The target is a protein-tyrosine-phosphatase from Bacteroidota.

Target sequence: MKILMVCLGNICRSPLAEGIMQHLSDEQGLNWTVDSAGTGSWHVGEGPDKRSVRAARNHGIDISKQVCRQFKTKDFDRFDHIFVMDKNNLSDVLNMARDDDDAQKVKLLLGDKVVPDPYYDDNQFEPVFELIEGGCKDIIKELKNLTQPSPKERT

Starting nanobody (VHH), numbered sequentially rather than by an antibody scheme: QVQLQESGGGLVQAGGSLRLSCAASGFRVWFYTMGWYRQAPGKEREFVAWIINPLEIKYADSVKGRFTISRDNAKNTVYLQMNSLKPEDTAVYYCARYINLGGRDSYYWGQGTQVTVSS

A model of the two together, with the target as the first chain:
Amino acid sequence: MKILMVCLGNICRSPLAEGIMQHLSDEQGLNWTVDSAGTGSWHVGEGPDKRSVRAARNHGIDISKQVCRQFKTKDFDRFDHIFVMDKNNLSDVLNMARDDDDAQKVKLLLGDKVVPDPYYDDNQFEPVFELIEGGCKDIIKELKNLTQPSPKERT
Amino acid sequence: QVQLQESGGGLVQAGGSLRLSCAASGFRVWFYTMGWYRQAPGKEREFVAWIINPLEIKYADSVKGRFTISRDNAKNTVYLQMNSLKPEDTAVYYCARYINLGGRDSYYWGQGTQVTVSS
């Protein structure tokens, strides 16, 4: 399973989502590949925001080695599922989708709810971590129920 | 245990309205592409509507402006509001769950609900 996490800057939210999902996959022996990207380019080449690094480390997860990159159309070919943090991220990614197959890969991490951007409020990083962790657990539950790797669900 | 249970079908006069419900269990509807399909006697099953994500909803041309797909995550239920019904809308309506699994299409179908539109 190849999963991409996407937010605006790829420094606060999607690095947490990458780290959390990769950690959960490793704990459960799922052998999934998780990556992250940003819809903007302002932070390309930077590491995650230090406040996100601290929030993850408080939960035993190391995201400090991640490097910010920009989301590209080729990512639709590289990943099975693309999870976005908010409705602006969703719109930006869908504007790059080439067809219905690309668009159907893209979901909000929290379903109809959004992960708020914590950038301007130091007190929001721990609540955002917990919110993202809940979303990741729900997604893992759904994907495991599809019985990997089951060839029998083809029509 | 995955299940889709359609309800809300019935007999209605042309110009009338019906609201179909698709109650899901064993999975969360917001995670999948959820849709409605229909099959009239002697015809192939055809696409009616789907909701891919909160910003992307697709309709068959024959139902645009008359039908509305929606979902309620708290109730784990998908709806099809059908207005200005025509005799041509008469069919069995199926709820479907769709996801692509690494290049494999995965569909799960409900049992269907009959909609009959009389002139």

All structures and changes in binding described here are computed predictions, not measurements.

The first candidate is F27->Y/K58->N/R104->D. Predicted binding deteriorates relative to the starting design, which remains the baseline. In CDR2, binder K58 forms a salt bridge with target D100, whereas the shorter, neutral asparagine hardly reaches it. Position 27 in CDR1 only grazes target E142 either way, and position 104 in CDR3 loses a marginal contact with target S150. The broken salt bridge is the likeliest cause, though it is not tested alone.

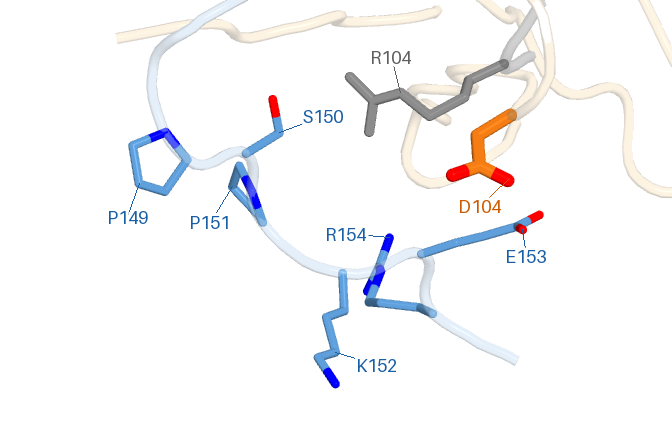
R104->D beside target S150, K152 and E153, with the old side chain in gray, the new one in orange and target residues in blue. The close-ups each come from a single predicted structure, whose polar contacts are dashed; the description keeps to bonds found in a majority of the models.

The G26->R/F27->I/R104->F candidate is predicted to perform worse against the target than the baseline. Binder positions 26 and 27 stay at the fringe of target N145 and E142, and F104 lacks the arginine's faint contact with target S150. Binder Y108 gains packing against target K152. These small changes do not explain the decline.

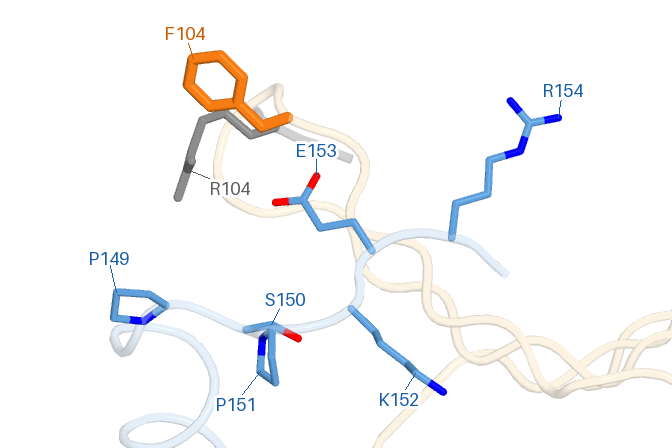
R104->F beside the target stretch from P149 to R154.

In the computational screen, P54->A/E56->R/R104->L is predicted to strengthen binding. Binder E56 in CDR2 sits close to target D100, another negative charge; arginine removes that pairing and hydrogen-bonds to the backbone of target L94. A54 rests more lightly on target L108 than proline does, and neighbouring binder N53 gains a hydrogen bond to the backbone of target V106. L104 has no lasting contact. Relief of charge repulsion plausibly contributes, and all three mutations enter the baseline.

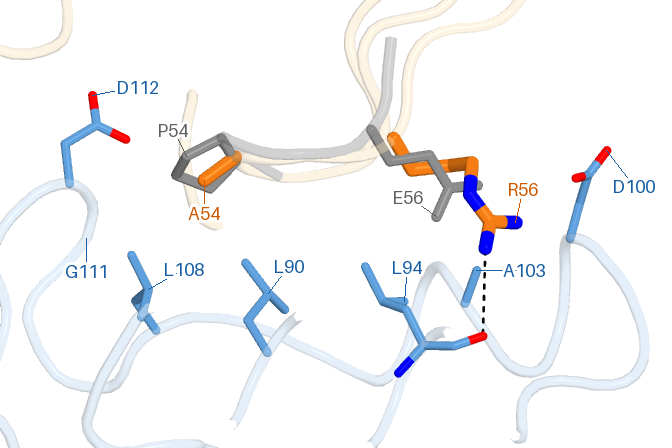
P54->A/E56->R among target L90, L94, D100 and L108.

Modelled binding deteriorates sharply after F27->R/F31->R/R56->Y. The candidate cannot be placed reliably on the target, so only the old contacts offer clues. Binder F31 in CDR1 lies against target H81, F83, E142 and L143, and burying a charged arginine in this partly hydrophobic patch is probably costly. The mutations also replace binder R56, which bonds to the target backbone, and the peripheral F27. None is kept.

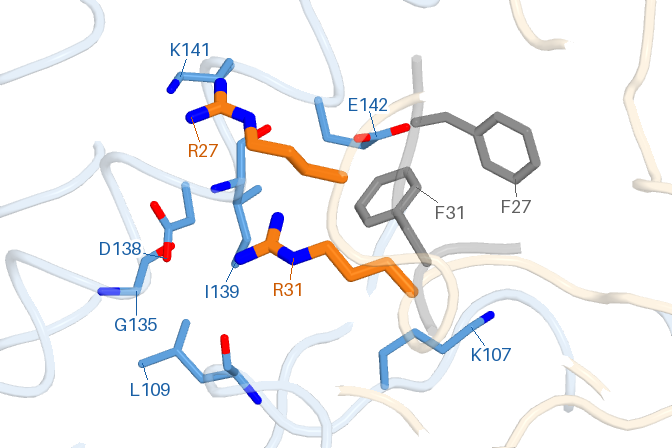
F31->R/F27->R laid onto the baseline's pose, near target K107, D138, I139 and E142.

Against the target, the N53->V/A54->I/Y98->L form is expected to perform far worse than the baseline. Binder N53 hydrogen-bonds to the backbone of target A103 and V106. Valine has no polar side chain for this and instead leans on target L90 and L94. I54 makes only glancing contacts, while in CDR3, position 98 loses target Q104 and I99 loses target L146. The missing bonds and packing seem to outweigh gains such as a salt bridge from binder R56 to target D100.

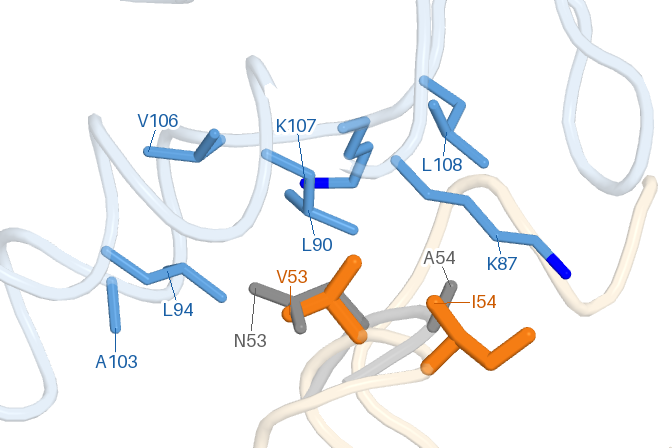
N53->V/A54->I with target L90, L94, A103 and V106.

G26->A/Y107->P/Y108->H is predicted to leave binding about the same, and is not carried forward. Binder Y108 lies against target K152 and E153, but neither H108 nor P107 holds a contact, and position 26 still just brushes target N145. Elsewhere, binder R56 trades its bond to target L94 for a salt bridge with target D100, and binder I52 and N100 gain contacts. Either these gains compensate, or the target's C-terminal tail contributes little.

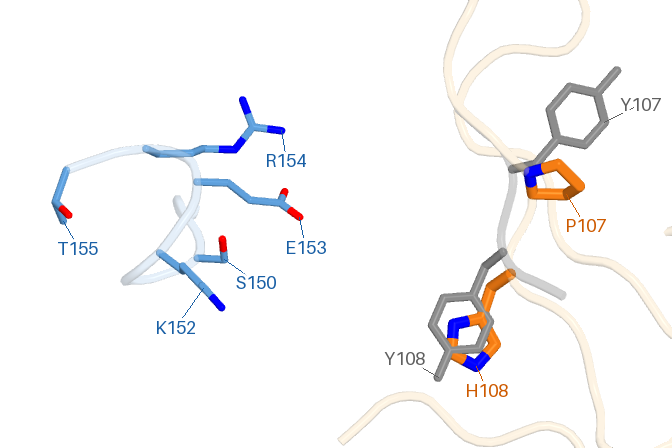
Y108->H/Y107->P beside target K152, E153 and R154.

After N53->P/N100->P/S106->K, predicted binding deteriorates. Proline keeps binder position 53 against target K107 but cannot donate hydrogen bonds to the target backbone. The nanobody shifts, and despite some new contacts, its L55 comes away from target L90 and S91. P100 and K106 in CDR3 have little or no contact. This again suggests that the N53 bonds matter, and the baseline stands.

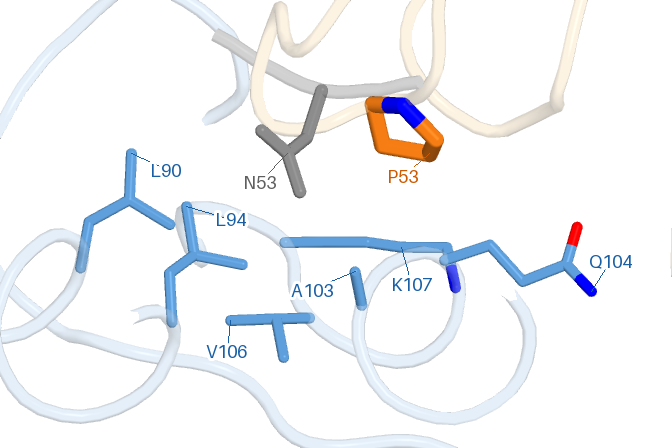
N53->P next to target A103, Q104, V106 and K107.

The R28->L/V29->I/F31->M form is predicted to outperform the baseline. All three positions are in CDR1. L28 keeps the backbone hydrogen bond to target E142 and adds packing against it. M31 retains target F83, E142 and L143 while exchanging target H81 for I139, and binder W30 gains target L109. Position 29 makes no stable contact either way. Flexible methionine may fit the hydrophobic patch more closely, but the gain belongs to the set, which becomes the new baseline.

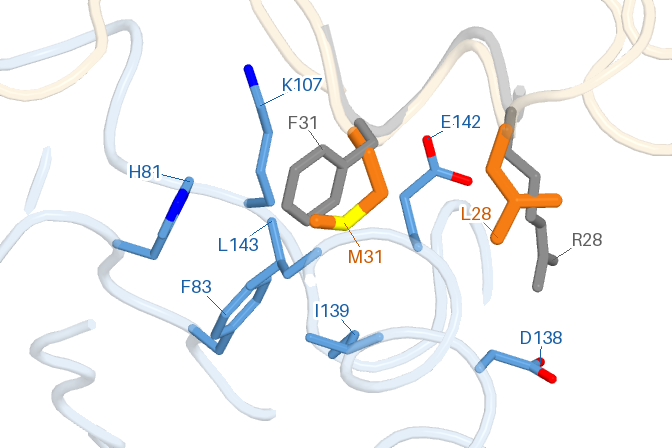
F31->M/R28->L with target F83, I139, E142 and L143.

In the screen, L28->S/D105->S/S106->T is predicted to leave binding essentially unchanged. Serine preserves the backbone bond to target E142 and replaces leucine's packing with another hydrogen bond, perhaps an even trade. S105 stays clear of the target and T106 skims target E153. Binder Y98 and N100 gain hydrogen bonds to target D101 with no evident net benefit, and the baseline is retained.

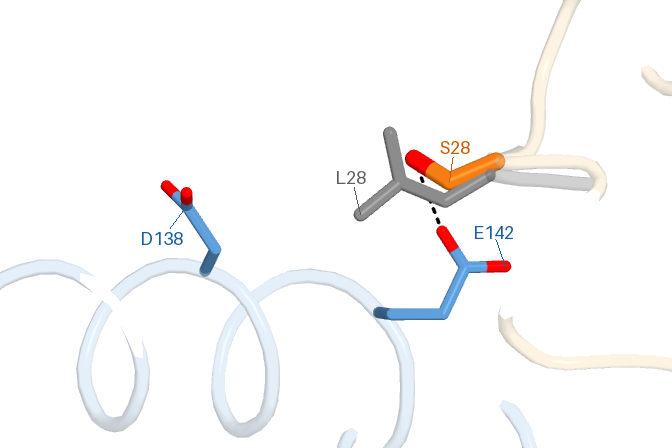
L28->S beside target D138 and E142.

Computed binding falls steeply after Y32->N/N53->W/L104->A, and no dependable model of the complex emerges. In the baseline, binder Y32 hydrogen-bonds to target E142 and packs against it and target L146, a double role that asparagine is probably too small to fill. Tryptophan at binder position 53 puts a bulky ring where a compact amide bonds to the target backbone. Either change could be responsible, while L104 has no regular contact to lose.

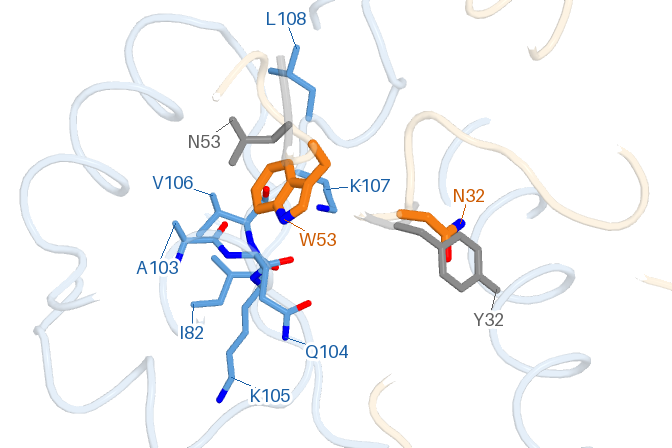
N53->W/Y32->N superimposed on the baseline's pose, with target A103, Q104, V106 and K107.

Against the target, A54->I/L55->I/L104->Q is expected to do worse than the baseline. Both CDR2 isoleucines touch more of the target, with I54 adding target K87 and L90, and I55 adding target L94. Binder R56 also gains a salt bridge to target D100, and position 104 stays out of contact. However, binder I52 loses its backbone hydrogen bond to target K107. The beta-branched side chains may keep the loop from seating properly.

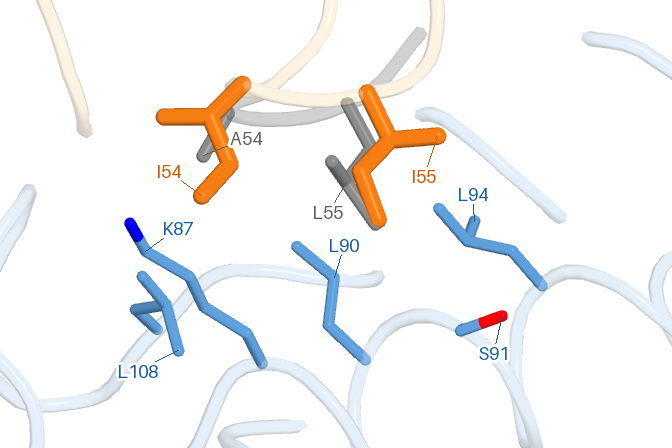
L55->I/A54->I against target K87, L90, S91, L94 and L108.

L28->T/M31->F/R56->Y is predicted to weaken binding. Locally the contacts look reasonable: T28 swaps packing on target E142 for a hydrogen bond, F31 adds target H81, and Y56 bonds to target D100 while resting on target L94 and A103. Yet binder W30 loses target L109, and the backbone bond from binder I52 to target K107 disappears again. These indirect losses may cost more than the new contacts return.

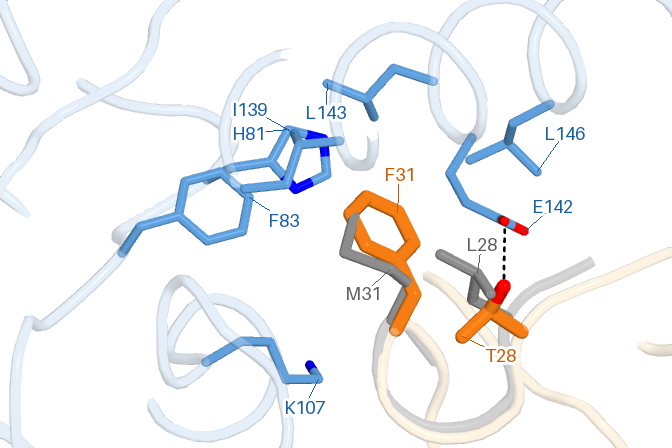
M31->F/L28->T with target H81, F83, I139 and E142.

Predicted binding deteriorates greatly after M31->E/S106->W/Y107->Q, and the nanobody's placement becomes uncertain. Binder S106 and Y107 have no persistent contacts in the baseline, which points toward position 31. Glutamate there would bring a negative charge among target F83, I139 and L143, next to the acidic target E142. Together with the earlier arginine candidate, this suggests that the site tolerates neither charge.

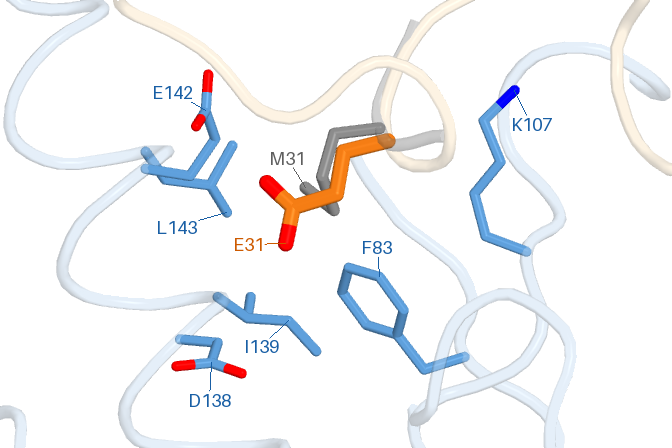
M31->E laid onto the baseline's pose, among target F83, I139, E142 and L143.

The L28->R/L101->W/S106->Q form performs worse than the baseline in the prediction. R28 keeps the backbone bond to target E142 but loses leucine's packing. In CDR3, W101 extends from target L146 to T147, and Q106 grazes target S150. Meanwhile, binder W30 loses target L109 and I139, and framework R71 loses a salt bridge to target D112. Looser CDR1 packing is one plausible explanation.

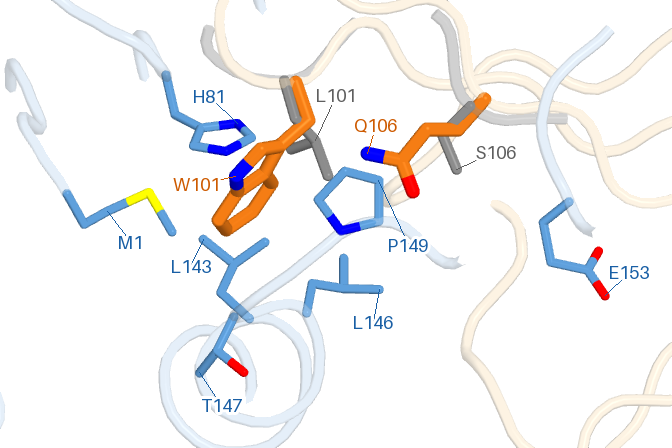
L101->W/S106->Q near target L146, T147, P149 and E153.

In the screen, W30->L/Y32->W/Y107->F is predicted to weaken binding severely. The broad ring of binder W30 spans target K107, L109, G111 and I139, of which leucine reaches only G111. W32 keeps a hydrogen bond to target E142 and adds target H81 and L143, but binder M31 loses that same L143, possibly through crowding. F107 hardly meets target E153. The two CDR1 mutations are the likely cause, although their effects cannot be separated.

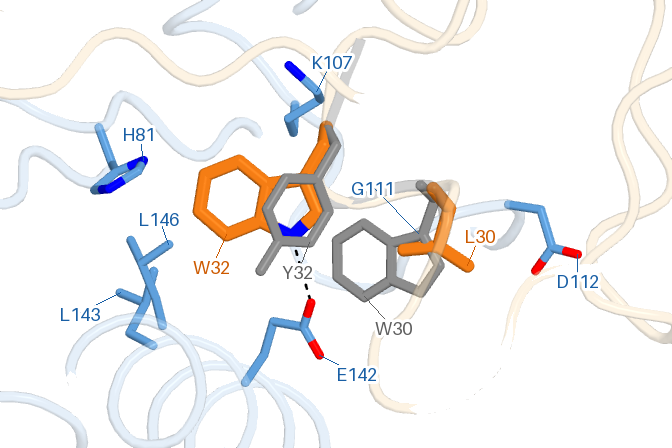
Y32->W/W30->L with target H81, K107, G111, E142 and L143.

Modelled binding improves after I52->F/I99->L/D105->E/S106->T. In CDR2, F52 keeps the backbone bond to target K107 and the packing against target A103 and Q104, and its larger ring also reaches target D100. Binder R56, N100 and L101 gain contacts with target L94, D101 and D80, respectively. On the other hand, L99 loosens from target L146, E105 sits near the like-charged target D101, and binder N53 loses its bond to target A103. T106 makes no stable contact. The added contacts may outweigh these costs, and all four mutations are kept.

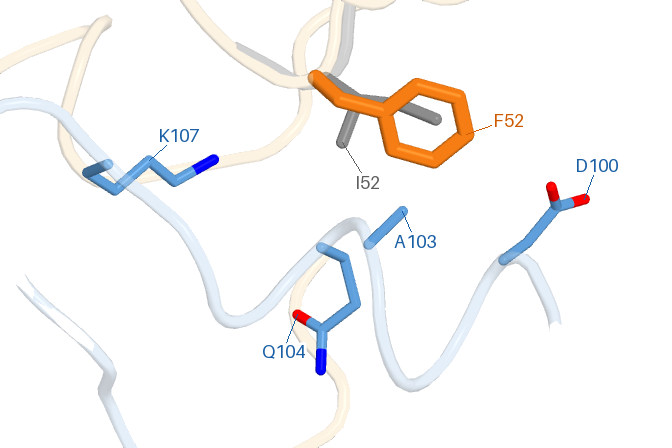
I52->F against target D100, A103, Q104 and K107.

This candidate is the best overall and is predicted to bind far better than the starting design, with a confidently modelled interface. It carries R28->L/V29->I/F31->M/I52->F/P54->A/E56->R/I99->L/R104->L/D105->E/S106->T.

Final sequence: QVQLQESGGGLVQAGGSLRLSCAASGFLIWMYTMGWYRQAPGKEREFVAWIFNALRIKYADSVKGRFTISRDNAKNTVYLQMNSLKPEDTAVYYCARYLNLGGLETYYWGQGTQVTVSS

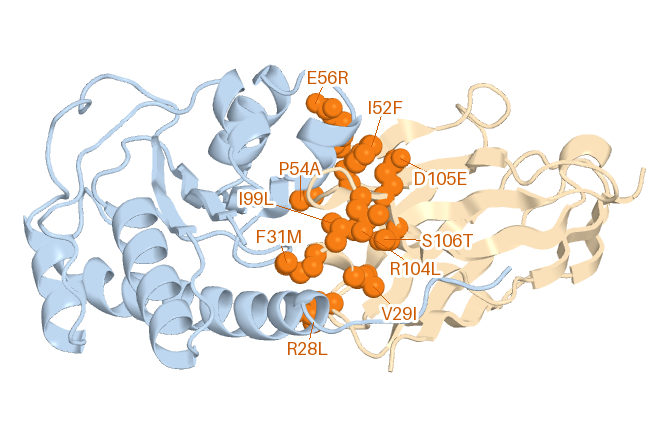
The whole final complex, with the target in pale blue, the binder in pale orange and side chains that differ from the start as orange spheres.

For this target, the predictions favor an interface carried mainly by CDR1 and CDR2, although each preference is inferred from mutations made in groups. In CDR1, they favor broad aromatic W30 over target L109, G111 and I139, flexible hydrophobic M31 against target F83 and L143, and Y32 to bond with target E142 and cover target L146. Binder position 28 holds target E142 through its backbone, and candidates with leucine or serine there fare similarly.

In CDR2, the favored combination is aromatic F52, the compact amide of N53 bonded to the target backbone, small A54, and hydrophobic L55 on target L90 and S91. Positive R56 and K58 suit the surroundings of acidic target D100. CDR3 adds contacts through N100 and L101, while its positions 104 to 108 appear more tolerant.

The predictions argue against a charge at binder position 31, shrinking W30, replacing Y32 or N53, and isoleucine at position 54. Extra side-chain contact is not favored when it comes at the expense of W30 packing or the backbone bond from binder position 52 to target K107.